This walkthrough follows a small helical protein, a minibinder of 85 residues, as it is altered one residue at a time against a KTSC domain-containing protein from Sphingobacterium. Everything said here about structure or effect is the output of computer models, and no laboratory experiment has checked any of it.

Target sequence: MMNFNRKFEHTVDGKQILFDVTYDPSTHHFQVLENGQEVGYLLKFDMTQRVWSTEGTVEPALPAEELALLVQKNFGHFV

Starting binder sequence: SNEVEEQVIDIVEEMADELEEAGADAIEERLDNMEALRKEFENRTAEVFANATGLSPQDKKDLFSMAFPLLATNLASILKRLRAQ

A model of the two together, with the target as the first chain:
Amino acid sequence: MMNFNRKFEHTVDGKQILFDVTYDPSTHHFQVLENGQEVGYLLKFDMTQRVWSTEGTVEPALPAEELALLVQKNFGHFV
Amino acid sequence: SNEVEEQVIDIVEEMADELEEAGADAIEERLDNMEALRKEFENRTAEVFANATGLSPQDKKDLFSMAFPLLATNLASILKRLRAQ
């Protein structure tokens, strides 16, 4: 199984946030944890409506579309 | 490092660039028919996956499933920009 986890920092409203993002192949969602929190939210793409959304009790630091672009940037690069 | 993942993401970027050159109508047509777009992406990634000796069939499917929504996101972002010009 491939490791689809990435950790990266991004500044939101002057505060640096650590994003811990894991792609789940069984549900096709990204699980997002901010600043090492134990509970996060899901970032999902709706193929019919062509929109990104988030699901969960934790309020995301960014709108869903901005999260998706940030995720793409960090999953498309390897060291 | 994962060279296959990088190659698949490179194809996302290449297809997005090609469709941007084709124009907003071409992008909108693809976004209105996501199944056809998925098949185009399958065709473009087929050789990369055929040559990917270190990945199981499930790993290839998982990578594809991760990357395809990113293609759609790229196209939606480009379309918004082109329509605003």

The starting binder is built mainly from helices, numbered 1 to 4 along its chain. The model does not settle on a trustworthy way of seating it on the target, so there are no starting contacts to rely on. This design is the first template. Each step makes one mutation in the current template. A mutation that ranks better becomes part of the template; otherwise the template stays as it was.

## Step 1: S77R

The mutation replaces Ser77, on the binder's helix 4, with arginine. Serine is small and polar, while arginine is long and positively charged. With no dependable placement, nothing firm can be said about what Ser77 touches.

The mutant ranks better, and S77R enters the template. Arg77 now lies against Leu69 of the target. A longer side chain can plausibly reach a surface that serine cannot, though the lack of a clear starting pose limits the comparison.

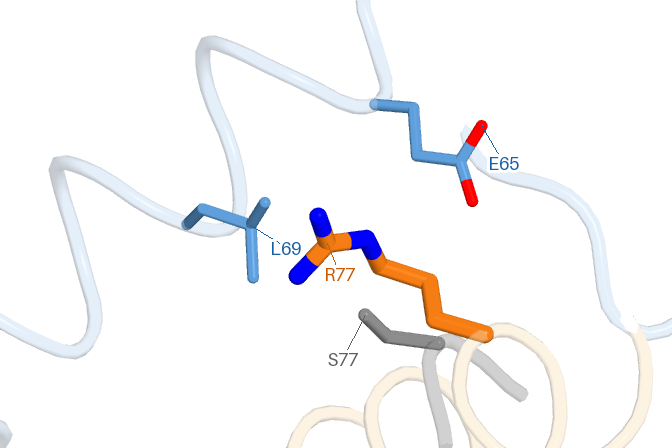
S77R on the binder, with the old side chain in gray, the new one in orange and target residues Glu65 and Leu69 in blue. Only one of the repeated predictions is pictured each time, with dashes for its possible hydrogen bonds; the discussion ignores those that don't recur across predictions.

## Step 2: D32N

Asp32 sits on the binder's helix 2, where its negative charge forms a salt bridge with the target's Arg50. The mutation to asparagine keeps nearly the same size but removes the charge.

Predicted affinity falls, and the template keeps Asp32. The model no longer gives a dependable placement, so Asn32 has no contacts to report. The likely reason is the lost charge: asparagine is polar but cannot form a salt bridge with arginine.

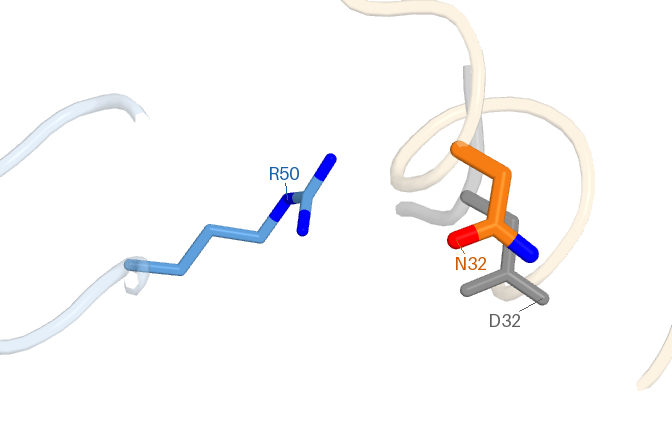
D32N on the binder, beside target residue Arg50.

## Step 3: I9N

Ile9, on the binder's helix 1, rests against the target's Gly76. The mutation trades this greasy side chain for a polar asparagine.

The ranking hardly moves, so the template is unchanged. Asn9 still rests against Gly76. Elsewhere, the binder's Arg77 picks up a salt bridge with the target's Glu65 and a hydrogen bond to Gln72, yet no overall gain follows. Glycine has no side chain to bury, which may be why polarity matters little here.

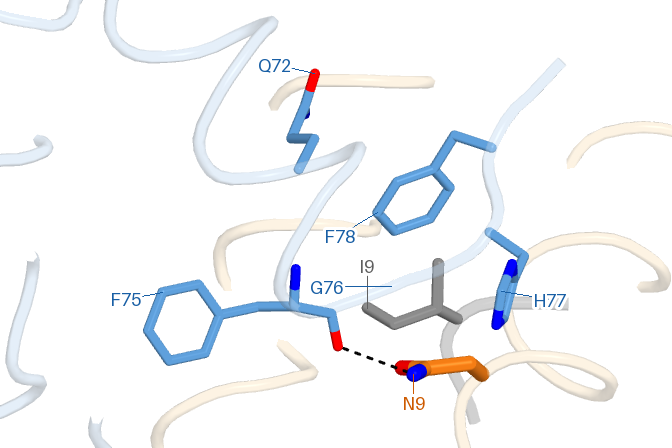
I9N on the binder, near target residues Gln72, Phe75, Gly76, His77 and Phe78.

## Step 4: P69H

Pro69 lies on the binder's helix 4 and packs against Phe45 and Trp52 of the target. The mutation to histidine brings in a ring that is both aromatic and able to hydrogen bond.

The modelled interface improves by a wide margin, and P69H joins the template. His69 nestles among the target's Tyr23, Phe30 and Trp52 and hydrogen bonds to the backbone of His28. An aromatic, polar side chain plausibly suits this mixed pocket. However, the whole binder shifts: Ser65 gains hydrogen bonds to Tyr23 and Glu13 meets His77, while Leu31 loses a backbone hydrogen bond to Arg50. The new ring may therefore not account for everything.

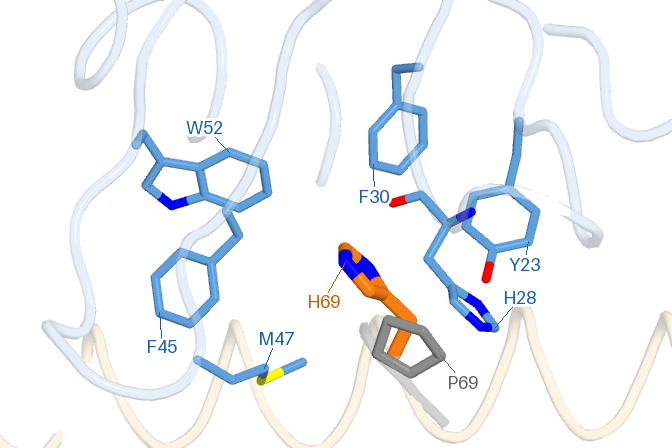
P69H, with the old binder laid onto the new pose, around target residues Tyr23, His28, Phe30, Phe45, Met47 and Trp52.

## Step 5: L70M

Next to His69 on helix 4, the binder's Leu70 packs against the target's Phe75. The mutation to methionine keeps the side chain nonpolar but makes it longer and more flexible.

This change is expected to hurt badly, and the template keeps Leu70. Met70 still meets Phe75 and adds His77, so its own contacts do not explain the drop. The neighbors do lose ground: Leu63 leaves Phe4, Ser65 loses its side-chain hydrogen bond to Tyr23, and His69 loses the one to the backbone of His28. The altered side-chain shape may disturb them.

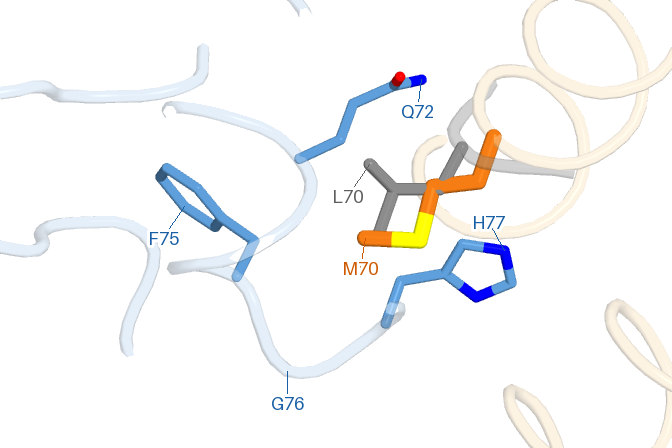
L70M on the binder, near target residues Gln72, Phe75, Gly76 and His77.

## Step 6: A76Y

Ala76, also on the binder's helix 4, makes a small contact with the target's Phe45. The mutation to tyrosine adds a large aromatic ring with a hydroxyl group.

Predicted affinity stays about level, and the template does not change. Tyr76 keeps Phe45 and adds Arg50, both by packing and by a hydrogen bond to its backbone. Meanwhile, the binder's Leu31 gives up its own packing on Arg50. That exchange may cancel some of the benefit, but the contacts do not settle the matter.

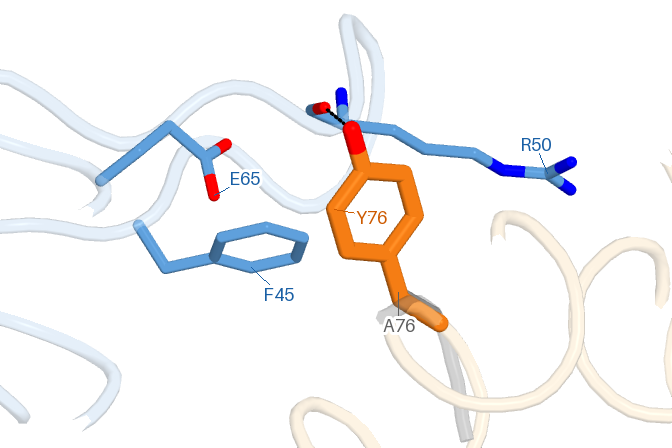
A76Y on the binder, near target residues Phe45, Arg50 and Glu65.

## Step 7: L63R

On helix 4, the binder's Leu63 packs against Met2 and Phe4 of the target, a nonpolar side chain facing two others. The mutation to arginine puts a positive charge there.

The mutant ranks worse, so Leu63 stays in the template. Arg63 touches the same two residues, but a charged group is probably a poorer match for nonpolar partners. Farther away, Glu13 loses its packing on His77, and Asp59 loses a hydrogen bond to the backbone of Met2.

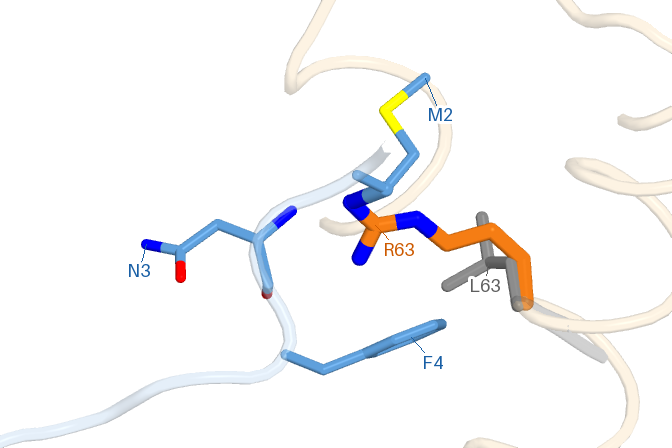
L63R on the binder, near target residues Met2, Asn3 and Phe4.

## Step 8: E13L

Glu13, on the binder's helix 1, packs against the target's His77 and hydrogen bonds to its backbone. The mutation to leucine removes both the charge and the ability to hydrogen bond.

There is no clear change in rank, and the template keeps Glu13. Leu13 turns to a different partner, the target's Phe78. A new nonpolar contact may roughly make up for the lost polar one.

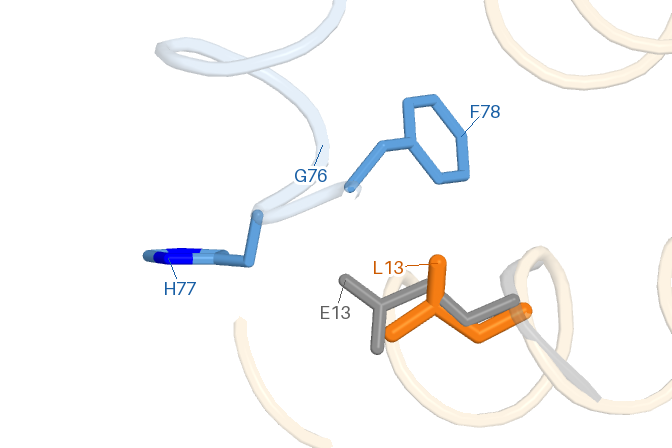
E13L on the binder, near target residues Gly76, His77 and Phe78.

## Step 9: L79I

Leu79, on the binder's helix 4, is at most a marginal neighbor of the target's Arg50. The mutation to isoleucine only rearranges the branching of a similar nonpolar side chain.

The modelled interface neither improves nor deteriorates noticeably, and the template stands. Ile79 has no lasting contact with the target, and Glu13 loses its packing on His77. With so little contact at this position to begin with, a small effect is unsurprising.

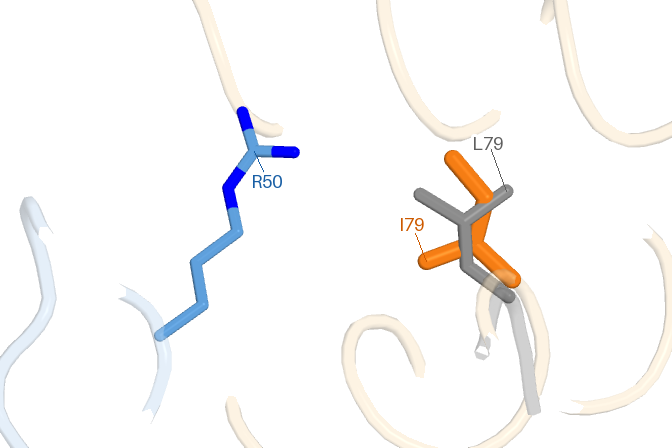
L79I on the binder, beside target residue Arg50.

## Step 10: L70F

This step returns to the binder's Leu70, which packs against the target's Phe75. The mutation to phenylalanine offers a bulkier, aromatic side chain.

The mutant ranks far worse, and the template again keeps Leu70. Yet Phe70 touches more of the target than leucine did: Phe30, Gln72, Phe75 and His77. Around it, Leu55 leaves Met2, Leu63 leaves Phe4, and Ser65 loses its backbone hydrogen bond to Tyr23. The larger ring may win local contacts by upsetting its surroundings.

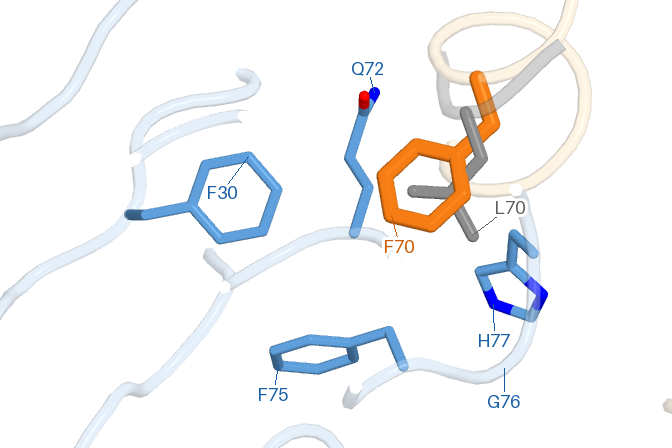
L70F on the binder, near target residues Phe30, Gln72, Phe75, Gly76 and His77.

## Step 11: M66S

Met66, on the binder's helix 4, lies against Phe4 and Tyr23 of the target. The mutation to serine swaps a long nonpolar side chain for a short polar one.

Predicted affinity barely changes, so the template keeps Met66. Ser66 still meets Phe4 and Tyr23, adds Val79, and hydrogen bonds to the backbone of Phe78. On the other side of the ledger, Glu5 loses its salt bridge with Arg6, and Glu13 and Leu55 lose their packing on His77 and Met2. The new polar contact may help offset such losses.

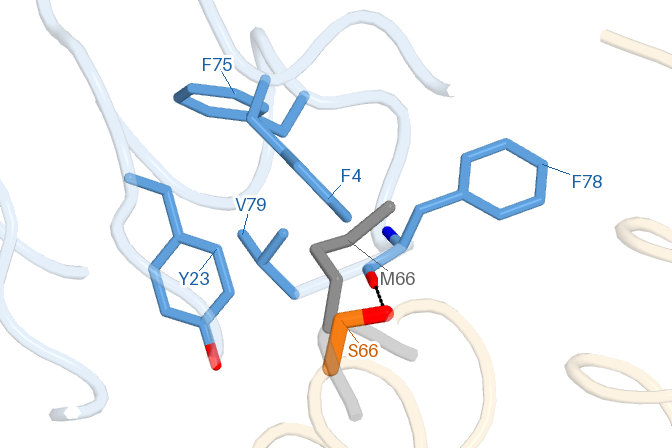
M66S on the binder, near target residues Phe4, Tyr23, Phe75, Phe78 and Val79.

## Step 12: E13D

The binder's Glu13 is changed again, from its place against His77 and its hydrogen bond to that residue's backbone. The mutation to aspartate keeps the negative charge on a shorter side chain.

The mutant ranks better, and E13D is carried into the template. Asp13 still packs against His77 but now hydrogen bonds to its side chain. The shorter acid may simply fit this partner better. Other contacts shift too: Glu5 reaches Phe4, while Asn74 and Arg77 both gain contacts with Gln72 and Thr73 loses a hydrogen bond to it.

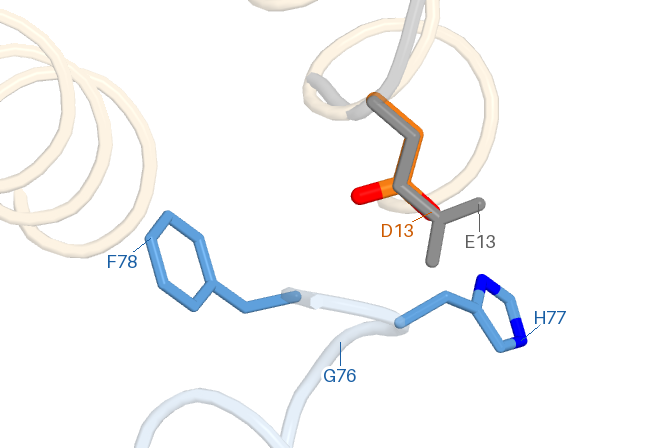
E13D on the binder, near target residues Gly76, His77 and Phe78.

## Step 13: L63W

The binder's Leu63, set against the target's Met2 and Phe4, is now replaced by tryptophan. The mutation keeps a largely nonpolar character but adds much more bulk.

Predicted affinity falls steeply, and the template retains Leu63. Trp63 meets the same two residues. Nearby, Glu5 loses Phe4, and Asp59 loses both its packing on Met1 and its hydrogen bond to the backbone of Met2. Excess size is a reasonable suspect.

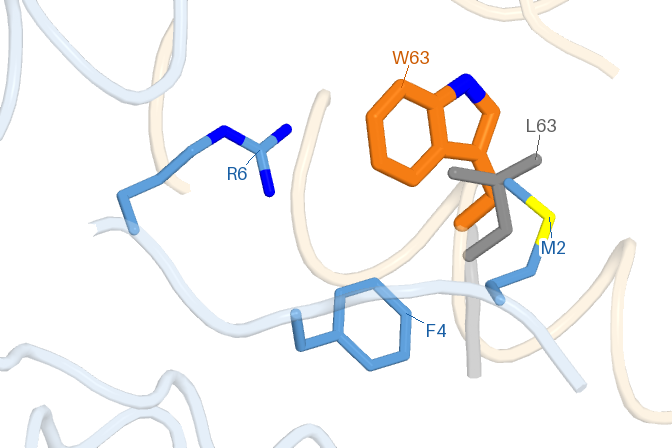
L63W on the binder, near target residues Met2, Phe4 and Arg6.

## Step 14: H69V

In the template, the binder's His69 packs against the target's Tyr23, Phe30, Met47 and Trp52 and hydrogen bonds to the backbone of His28. The mutation to valine leaves a smaller side chain, neither aromatic nor polar.

The modelled interface deteriorates sharply, and His69 remains. Val69 keeps only Tyr23. It has no aromatic ring to lay among those partners and no group to hydrogen bond with His28, which plausibly explains much of the loss.

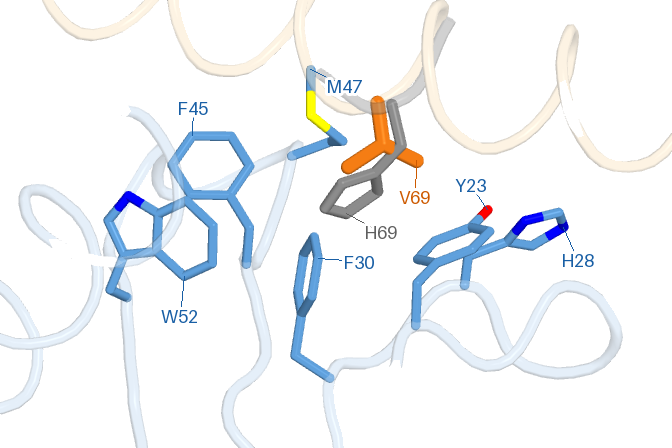
H69V on the binder, near target residues Tyr23, His28, Phe30, Phe45, Met47 and Trp52.

## Step 15: H69N

The same binder histidine, with the same contacts, is now mutated to asparagine. This side chain can hydrogen bond but is smaller and not aromatic.

The change is expected to hurt, and the template is kept. Like valine, Asn69 holds on only to Tyr23. Polarity alone does not seem to replace the histidine ring. Arg81 also loses its contacts with Phe78 and the backbone of Val79.

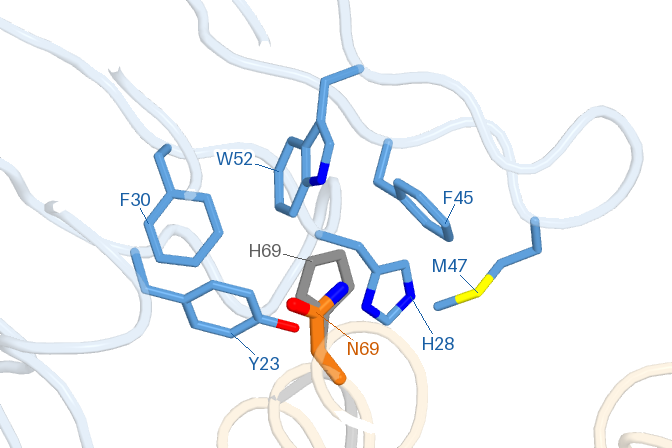
H69N on the binder, near target residues Tyr23, His28, Phe30, Phe45, Met47 and Trp52.

## Step 16: M66L

The binder's Met66, packed against the target's Phe4 and Tyr23, is mutated to leucine, another nonpolar side chain with a different shape.

The ranking is about even, and the template keeps Met66. Leu66 holds both partners and adds Phe30 and Phe75. Elsewhere, Glu5 loses Phe4, Leu63 loses Met2, and Ser65 loses a hydrogen bond to His28. These losses may balance the local gain.

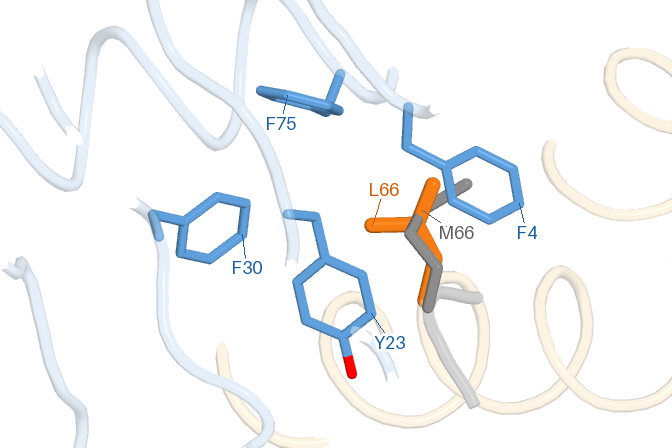
M66L on the binder, near target residues Phe4, Tyr23, Phe30 and Phe75.

## The final design

The best design overall is the template carrying S77R, P69H and E13D. It ranks far better than the starting binder, and the model now places it with confidence.

Final binder sequence: SNEVEEQVIDIVDEMADELEEAGADAIEERLDNMEALRKEFENRTAEVFANATGLSPQDKKDLFSMAFHLLATNLARILKRLRAQ

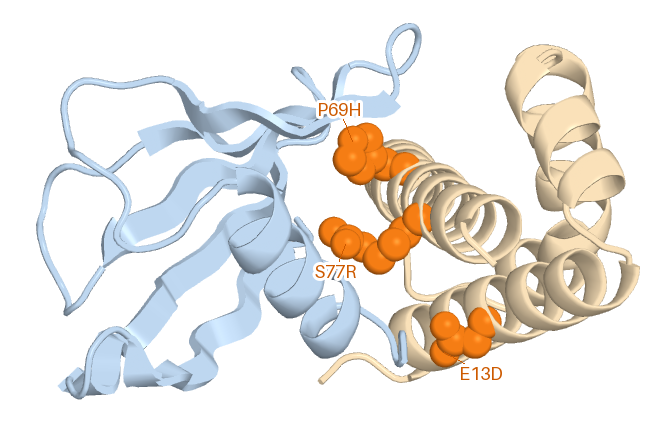
The whole final complex, with the target in pale blue, the binder in pale orange and the side chains that differ from the start as orange spheres.

## What this target wants from a binder

The predictions favor a binder whose helix 4 carries most of the interface. At position 69, they favor histidine, which is aromatic and polar, among the target's Tyr23, Phe30, Met47 and Trp52. Valine and asparagine each fall short. The gain over proline came with a shifted pose, so its cause is less certain.

Positions 63 and 70 favor leucine, facing the target's Met2 and Phe4 and its Phe75 respectively. Avoid charge or great bulk at 63, and avoid even the nonpolar replacements methionine and phenylalanine at 70.

Charge matters around the edges. Position 13 favors aspartate beside the target's His77, over glutamate or leucine. Position 32 favors aspartate opposite Arg50, although its replacement was tried only before the pose shifted. Arginine at 77 is favored over serine, and in the final model it pairs with Glu65 and also meets Leu69, Gln72 and Phe78.

Positions 66, 76 and 79 look tolerant of the changes tried, as did position 9 in the earlier pose. Finally, do not judge a mutation by its new contacts alone: phenylalanine at 70 gains several and still ranks far worse.